Designing a nanobody against a Zf-HC2 domain-containing protein

The starting design is a 120-residue nanobody that sits on a mostly helical surface of its target, a Zf-HC2 domain-containing protein from an Anaerolineales bacterium.

Starting nanobody: QVQLQESGGGLVQPGGSLRLSCAASGSIAGYFFLGWYRQAPGKQREQVATIALNGNADYADSVKGRFTISRDNAKNTVYLQMNSLKPEDTAVYYCNAEGLDSYGRPVRSWGQGTQVTVSS

Target: MLKKLLEMVAKTNKQEMDCEEVFEVLDIYAEAVVRGEDTTEMLPKVKHHIEMCRDCFEEYEALVRILESPDL

The two are predicted to dock like this:
């Protein structure tokens, strides 16, 4: 999971990821955060985008809520 | 955790203006989006305007060109300038802060709300 995420981020030549690139990995990123993996230092481009793009933040928030729900 | 307090609501005639303020106290670290939402009686709460740390603002279509969101990072305050007010703008207006905790999980904080009434 985290290995795939690092590989996808490493493929980008840009200083910043766009919304489509982030959406492709956002579920994996959310799963890693919920498992307590340290994504903030290893995956700063994904975190940076979530902090700057409210649409991606809201999608991320929804994913984390689903992953932490005991009734699903 | 951040505490949010709205002010500036009131009664105004159609075509009038109001400026809402939202003061943040406590720890604001980790909060990247500040915004205003509103809820009219019998309706769902809806986004009015949001502003990111870089100054990018988003507006609901119904308020574009009439409302302006701004932030003063030195005062930890966000403002909503509301011009050309219409009766349809009548609602309780809520300040909102959104961000990430130290574990990277989403967090939100809401104010208590301030009433805006636009009526003759």
């Amino acid at each position: 999971m985290l290995k795939k995420l690092l590989e996808m981020v490493a493929k980008t030549n840009k200083q910043e990821m766009d919304c489509e690139e982030v959406f492709e990995v956002l579920d994996i990123y959310a799963e890693a955060v919920v498992r307590g993996e340290d994504t903030t230092e290893m995956l700063p481009k994904v975190k940076h985008h979530i902090e700057m793009c409210r649409d991606c933040f809201e999608e991320y928030e929804a994913l984390v809520r689903i992953l932490e729900s005991p009734d699903l | 955790q951040v505490q949010l307090q709205e002010s500036g609501g009131g009664l105004v005639q159609p075509g009038g203006s109001l400026r809402l303020s939202c003061a943040a106290s406590g720890s604001i670290a980790g909060y990247f989006f500040l915004g205003w939402y509103r809820q009219a009686p019998g309706k769902q709460r809806e986004q009015v305007a949001t502003i990111a740390l870089n100054g990018n603002a988003d507006y609901a279509d119904s308020v574009k060109g009439r409302f302006t969101i701004s932030r003063d990072n030195a005062k930890n305050t966000v403002y909503l300038q509301m011009n050309s007010l219409k009766p349809e703008d009548t609602a309780v207006y809520y300040c909102n802060a959104e961000g990430l905790d130290s574990y990277g999980r989403p967090v939100r904080s809401w104010g208590q709300g301030t009433q805006v009434t636009v009526s003759s």

Residues are numbered sequentially along each chain, not by an antibody scheme. In the binder's CDR1 loop, Phe33 lies against target Glu51, Met52, Cys53, Arg54 and Phe57. In CDR3, Leu100 and Pro106 both meet target Phe57 and Tyr60, while Glu98, Arg105 and Arg108 form salt bridges with target Arg54, Glu68 and Glu61, respectively. All structures and outcomes here are computed predictions, not measurements. Each variant is built on the running best, initially this design, and compared with it.

1. What does Phe33Arg + Pro106Thr do to the binder? Predicted binding is far weaker. The variant cannot be placed reliably on the target, so its contacts are unknown. Both original rings touch target Phe57, and exchanging them for a charged and a polar side chain probably costs nonpolar packing in two loops at once.

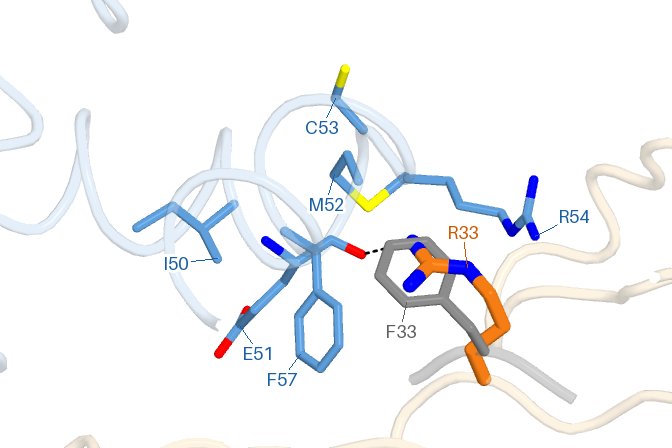
Phe33Arg is shown with target Met52, Arg54 and Phe57, with the old side chain gray, the new one orange and target residues blue. Here and below, any dashes link polar atoms that lie close in one sampled model; the text counts only contacts that most of the models share.

2. How does Phe32Ser + Phe33Asp fare? It is a poorer predicted binder. Ser32 still touches target Glu51, but Asp33 trades the ring's broad contact for a salt bridge with target Arg54, which loses its contacts with binder Tyr37 and Thr50. The ion pair, even with new packing by binder Leu53 and Leu100, appears not to cover the loss.

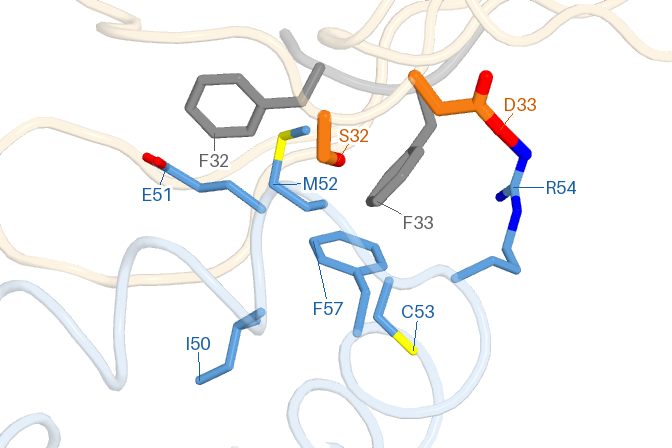
Phe32Ser + Phe33Asp is shown with target Glu51, Arg54 and Phe57.

3. What follows from Phe32Trp + Asn54Tyr + Tyr103Ile? The variant is predicted to bind much more weakly. In the running best, Phe32 meets target Glu51, Asn54 meets target Met52, and Tyr103 grazes target Val33. Larger rings at the first two positions may crowd the interface, but there is no dependable model of the complex to confirm it.

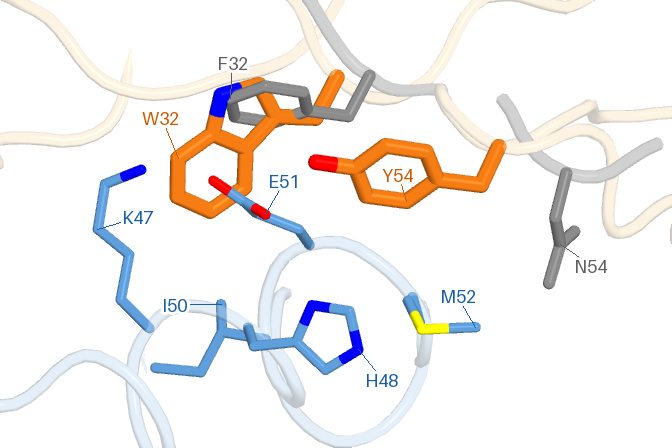
Phe32Trp + Asn54Tyr appears beside target Lys47, Glu51 and Met52.

4. What is the effect of Phe32Tyr + Phe33Tyr + Pro106Ala? It is computed to be unfavorable. The tyrosines add hydroxyls to rings near target Glu51, and alanine shrinks a residue that rests against target Phe57, Tyr60, Glu61 and Val64. Either change could disturb the fit, though the new arrangement is uncertain.

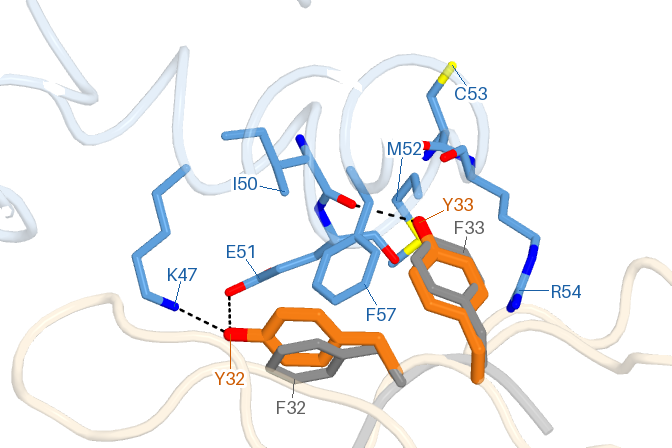
Phe32Tyr + Phe33Tyr is drawn with target Glu51, Met52, Arg54 and Phe57.

5. How does Phe32Leu + Gly104Ile + Arg105Lys compare? Predicted binding is stronger, and all three substitutions enter the running best. Leu32 reaches target Phe57 as well as Glu51. Ile104 keeps the backbone hydrogen bond to target Tyr60 and lays a side chain against target Lys47, while Lys105 preserves the salt bridge to target Glu68. Some contacts go, including Arg105's hydrogen bond to the backbone of target Val34. The added packing plausibly outweighs them, though no single substitution can be credited.

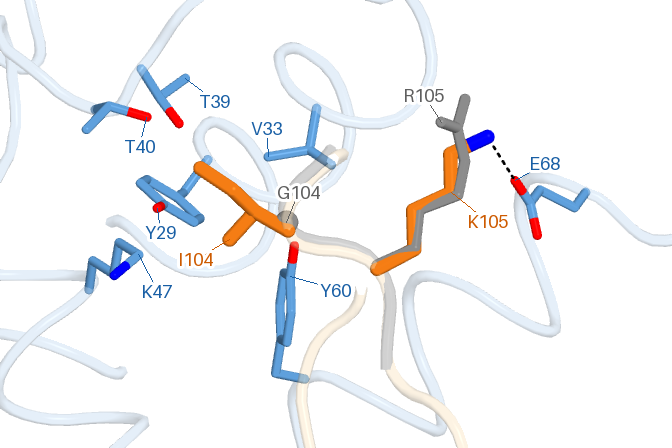
Gly104Ile + Arg105Lys is shown with target Lys47, Tyr60 and Glu68.

6. What happens with Leu32Arg + Asn54Met + Ile104Phe? This is a much poorer predicted binder, with no trustworthy placement on the target. Arginine brings charge where Leu32 meets target Phe57, methionine lengthens the side chain beside target Met52, and phenylalanine adds bulk near target Lys47. Any of these could be responsible.

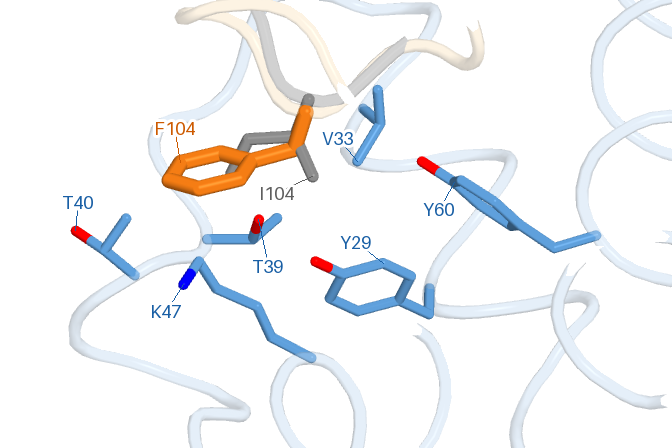
Ile104Phe appears with target Val33, Thr40, Lys47 and Tyr60.

7. What comes of Phe33Ile + Leu100Trp + Arg108Lys? The combination is computed to be strongly unfavorable. It reshapes two side chains that touch target Phe57 and shortens the one that pairs with target Glu61. Keeping hydrophobicity and charge is apparently not enough, although the new contacts cannot be established.

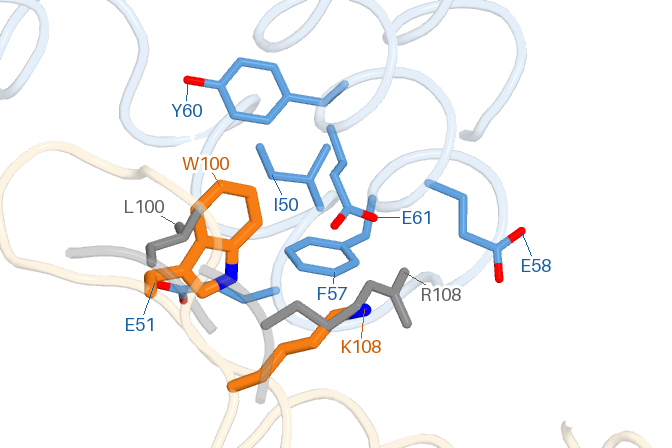
Leu100Trp + Arg108Lys is drawn beside target Phe57, Tyr60 and Glu61.

8. How does Gly99Leu + Ile104Glu perform? It is predicted to bind more weakly. Leu99, like the glycine, only brushes target Phe57. Glu104 keeps the backbone bond to target Tyr60, adds contact with target Val33 and Thr40, and forms a salt bridge with target Lys47. These gains do not explain the result, though stripping water from a carboxylate may cost more than the pairing returns.

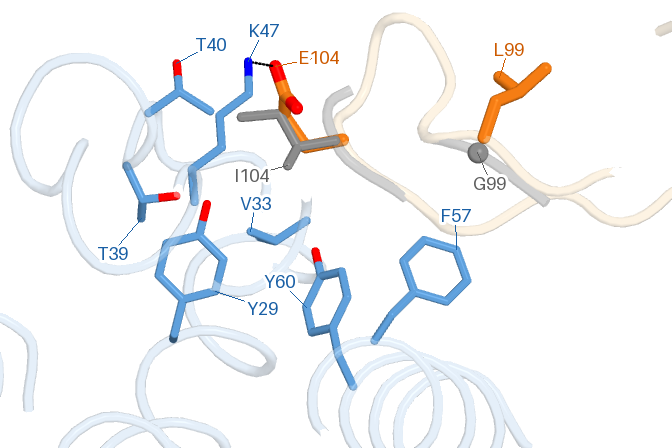
Gly99Leu + Ile104Glu is shown with target Val33, Lys47, Phe57 and Tyr60.

9. What about Phe33Trp + Gly99Arg + Arg108Asn? Predicted binding is much weaker, and the bound geometry is unresolved. Neutral asparagine cannot reproduce Arg108's salt bridge with target Glu61. The other two substitutions add considerable volume near target Phe57, where there may be no room for it.

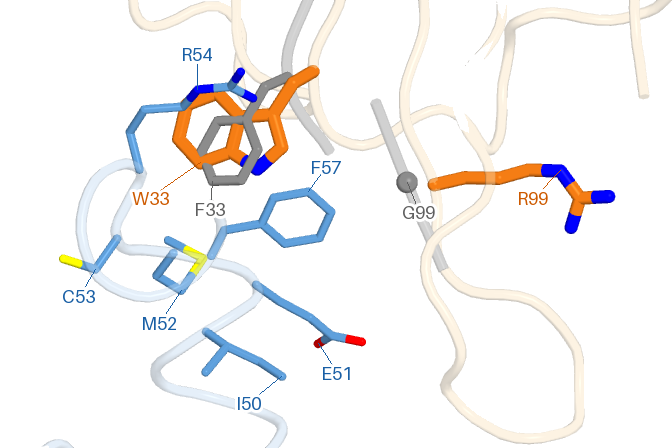
Phe33Trp + Gly99Arg appears with target Met52, Arg54 and Phe57.

10. What does Gly99Pro + Ile104Thr do? It gives a far poorer predicted binder whose position on the target is unclear. Proline restricts the backbone where glycine is flexible, so it may distort CDR3. Threonine also offers less nonpolar surface than Ile104 presents to target Lys47.

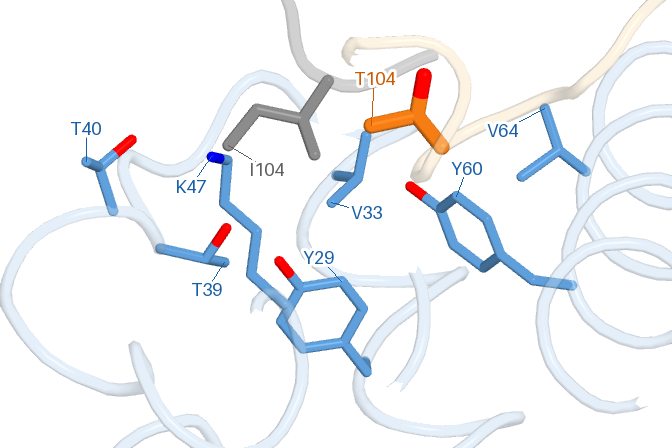
Ile104Thr is overlaid on the earlier design's pose, with target Val33, Lys47 and Tyr60.

11. How does Tyr103Val + Lys105Gly turn out? The pair is computed to be highly unfavorable. Tyr103 has only slight contact with target Val33, whereas Lys105 lies against target Glu68 and pairs with its charge. Losing that lysine is a plausible cause, but no reliable complex emerges to support the idea.

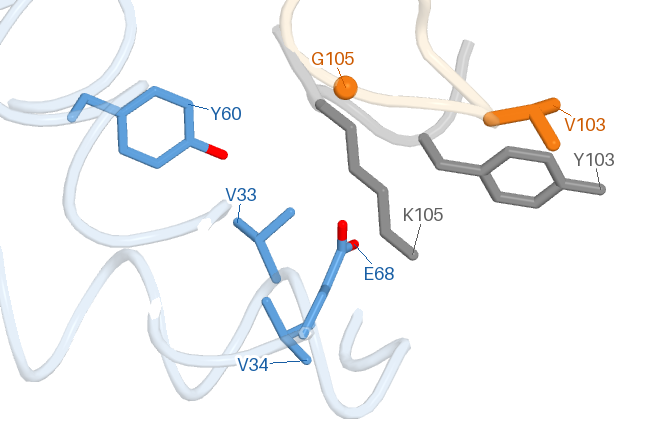
Tyr103Val + Lys105Gly is drawn with target Val33, Val34, Tyr60 and Glu68.

12. What results from Phe33Tyr + Leu100Pro? The variant is predicted to bind far more weakly and cannot be positioned with certainty. Proline removes the leucine side chain that covers target Phe57 and Tyr60, and it may bend the loop. Tyr33 also occurs in variant 4, which casts suspicion on its hydroxyl without isolating it.

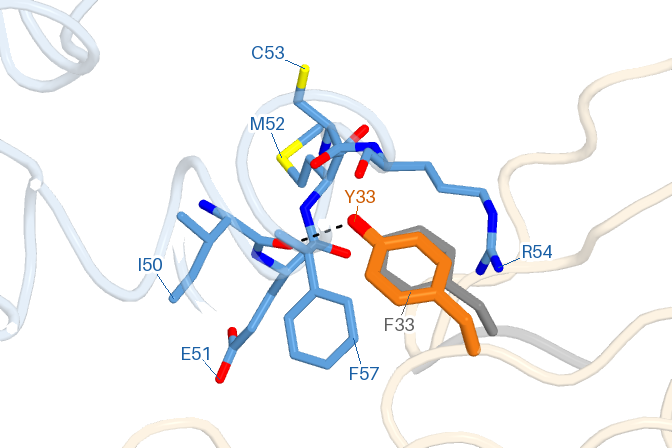
Phe33Tyr is shown beside target Met52, Cys53, Arg54 and Phe57.

13. What is the effect of Glu98Met + Tyr103Arg? This is a better predicted binder and becomes the running best. Glu98 pairs with target Arg54 but also sits near the target's negative Glu58 and Glu61. Met98 rests against target Arg54 and Phe57 without that repulsion. Binder Asp58 takes over the salt bridge to target Arg54, and binder Tyr37 moves its hydrogen bond from there to target Glu58. Arg103, like the tyrosine, only skims target Val33, so relief of repulsion is a plausible explanation, though the two substitutions are not separated.

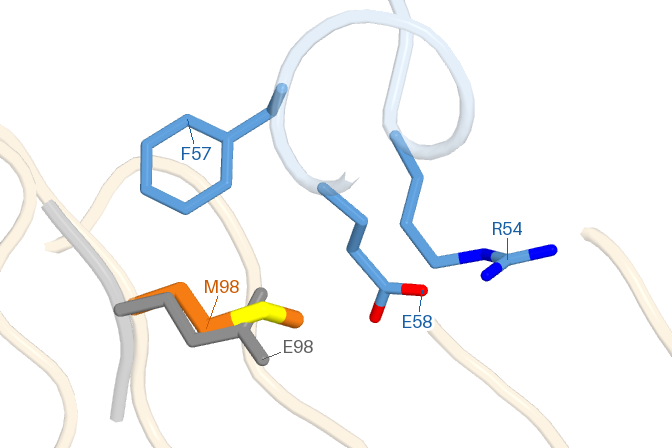
Glu98Met appears with target Arg54, Phe57 and Glu58.

14. How does Leu32Val + Phe33Asn fare? Predicted binding is far weaker. Val32 keeps contact with target Glu51 and Phe57, but Asn33 hardly reaches target Arg54 and leaves the rest of the ring's patch. Binder Tyr37 also loses its bond to target Glu58. New contacts from binder Gln47 and Leu53 seem a poor exchange for the aromatic ring.

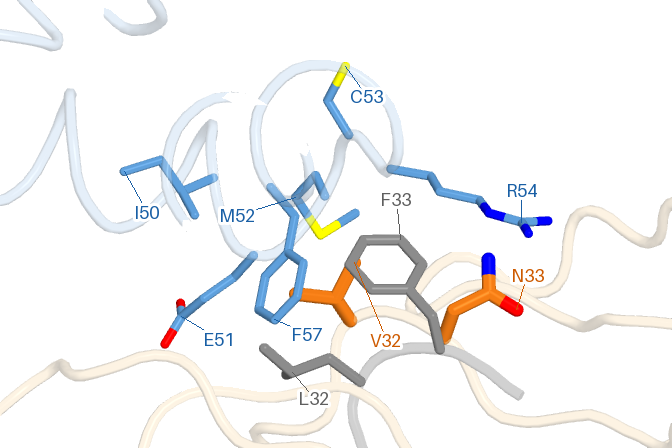
Leu32Val + Phe33Asn is drawn with target Glu51, Arg54 and Phe57.

15. What follows from Leu53Arg + Asn54Asp + Ala57Thr? Predicted binding is essentially unchanged, and the running best stays. In CDR2, Arg53 gains a faint contact with target Glu51, Asp54 touches target Met52 as the asparagine does, and Thr57 makes no lasting contact. Binder Met98 slips from target Arg54, but little else changes.

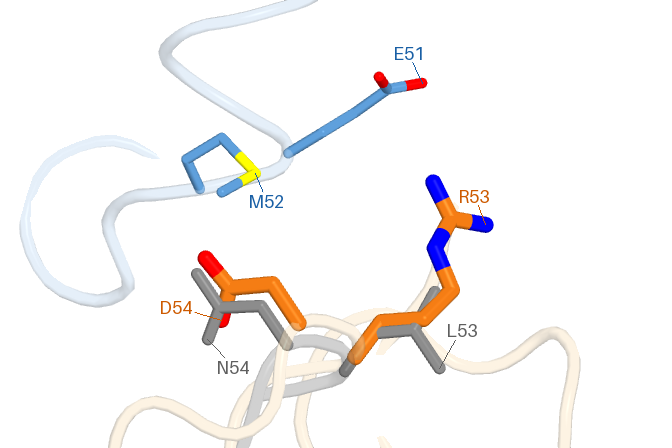
Leu53Arg + Asn54Asp is shown with target Glu51 and Met52.

16. How does Phe33Leu + Thr50Trp compare? It is computed to be unfavorable. Leu33 retains target Glu51, Met52 and Phe57 but loses Cys53 and Arg54, while Trp50 meets target Arg54 as the threonine does. Despite some gains elsewhere, binder Leu32 loses its packing and binder Tyr37 its hydrogen bond. Leucine seems only a partial stand-in for the ring, though tryptophan's bulk may contribute.

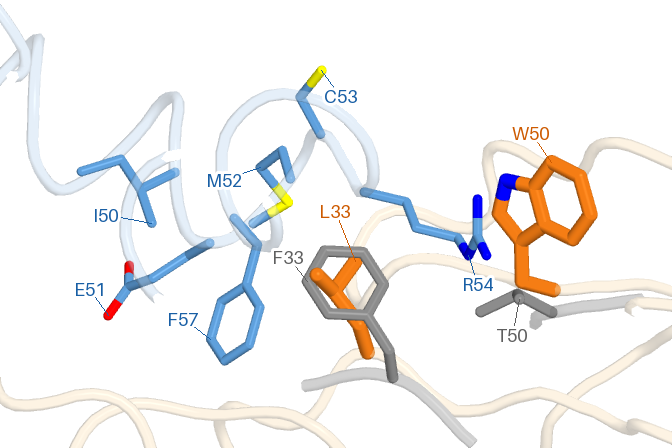
Phe33Leu + Thr50Trp appears beside target Met52, Cys53, Arg54 and Phe57.

17. What happens with Asp58Gln + Arg108Tyr? The result is a much poorer predicted binder. Asp58 forms a salt bridge with target Arg54, and Arg108 now pairs with both target Glu58 and Glu61. Gln58 only grazes the arginine, and Tyr108 merely leans on Glu61. The loss of complementary charges probably accounts for the drop.

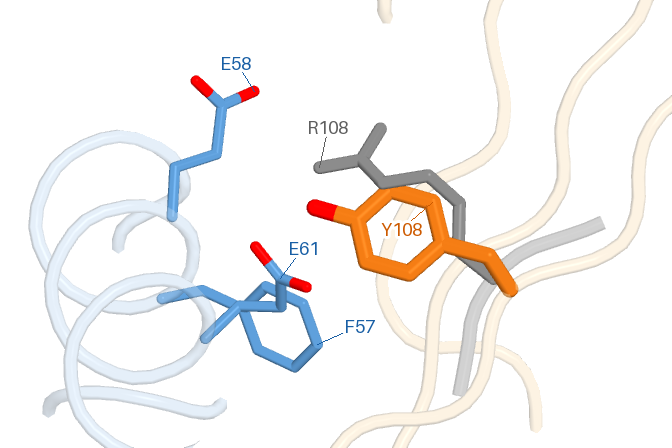
Arg108Tyr is drawn with target Phe57, Glu58 and Glu61.

18. What comes of Leu32Ala + Leu100Phe + Lys105Thr? It is predicted to bind much more weakly. Phe100 adds target Ile50 and Glu51 to the leucine's contacts, but Ala32 no longer reaches target Phe57, and Thr105 gives up the salt bridge to target Glu68. Binder Tyr37 loses its hydrogen bond too. As in variant 11, the missing positive charge at position 105 may matter.

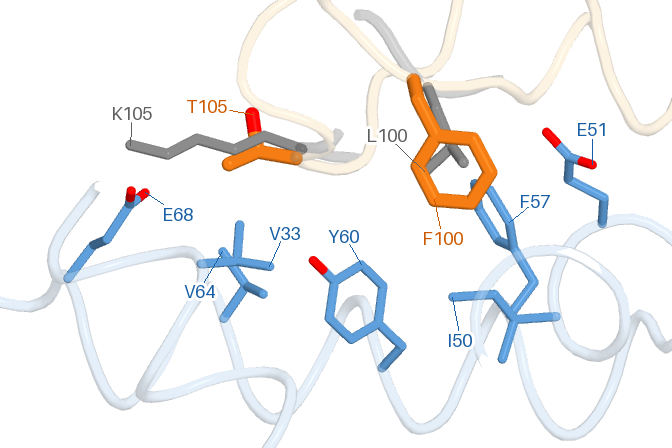
Leu100Phe + Lys105Thr is shown with target Ile50, Phe57, Tyr60 and Glu68.

19. What does Leu53Arg + Ala57Thr + Gly99Thr do? The variant is predicted to bind more tightly and becomes the running best. The contacts do not show why: Arg53 just reaches target Glu51, Thr57 makes no lasting contact, and Thr99 brushes target Phe57 as the glycine does. Variant 15 shares the first two substitutions, so Thr99 may help, perhaps by steadying CDR3, or Asp54 may mask a benefit in that variant.

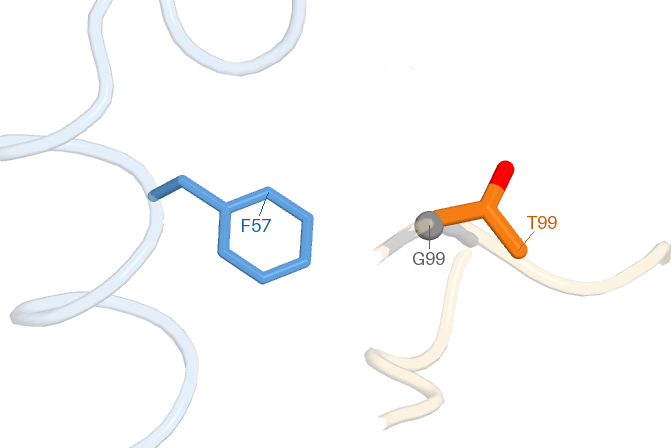
Gly99Thr appears beside target Phe57.

Variant 19 is the best design overall, with a confidently modelled interface and far stronger predicted binding than the start. It carries Phe32Leu + Leu53Arg + Ala57Thr + Glu98Met + Gly99Thr + Tyr103Arg + Gly104Ile + Arg105Lys.

Final nanobody: QVQLQESGGGLVQPGGSLRLSCAASGSIAGYLFLGWYRQAPGKQREQVATIARNGNTDYADSVKGRFTISRDNAKNTVYLQMNSLKPEDTAVYYCNAMTLDSRIKPVRSWGQGTQVTVSS

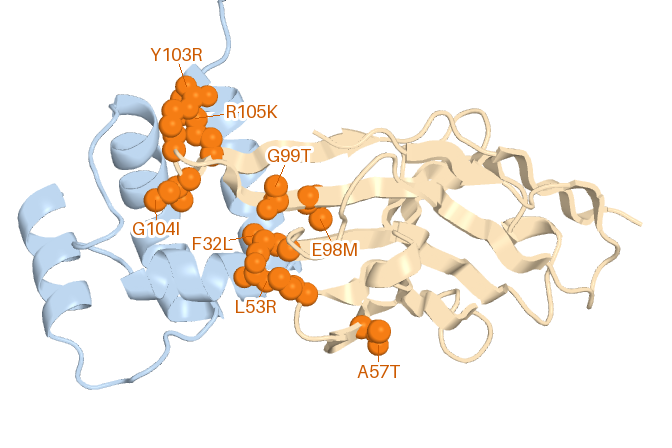
The final complex is shown with the target pale blue, the binder pale orange and side chains that differ from the start as orange spheres.

The predictions favor a nonpolar center around target Phe57 and Tyr60, supplied by binder Leu32, Phe33, Met98, Leu100 and Pro106. Phenylalanine is the safest choice at position 33, since every variant replacing it is a poorer predicted binder, although each also carries other substitutions. At position 104, the favored designs use isoleucine, with its side chain against target Lys47 and its backbone bonded to target Tyr60.

Around that center, the predictions favor complementary charges: an acid at binder position 58 for target Arg54, a positive side chain at 105 for target Glu68, and arginine at 108 for target Glu58 and Glu61. A neutral, nonpolar residue appears to suit binder position 98, which lies close to those last two acids. The predictions argue against neutralizing binder positions 58, 105 and 108, putting proline at 99 or 100, or enlarging the side chains at 33, 100 and 104.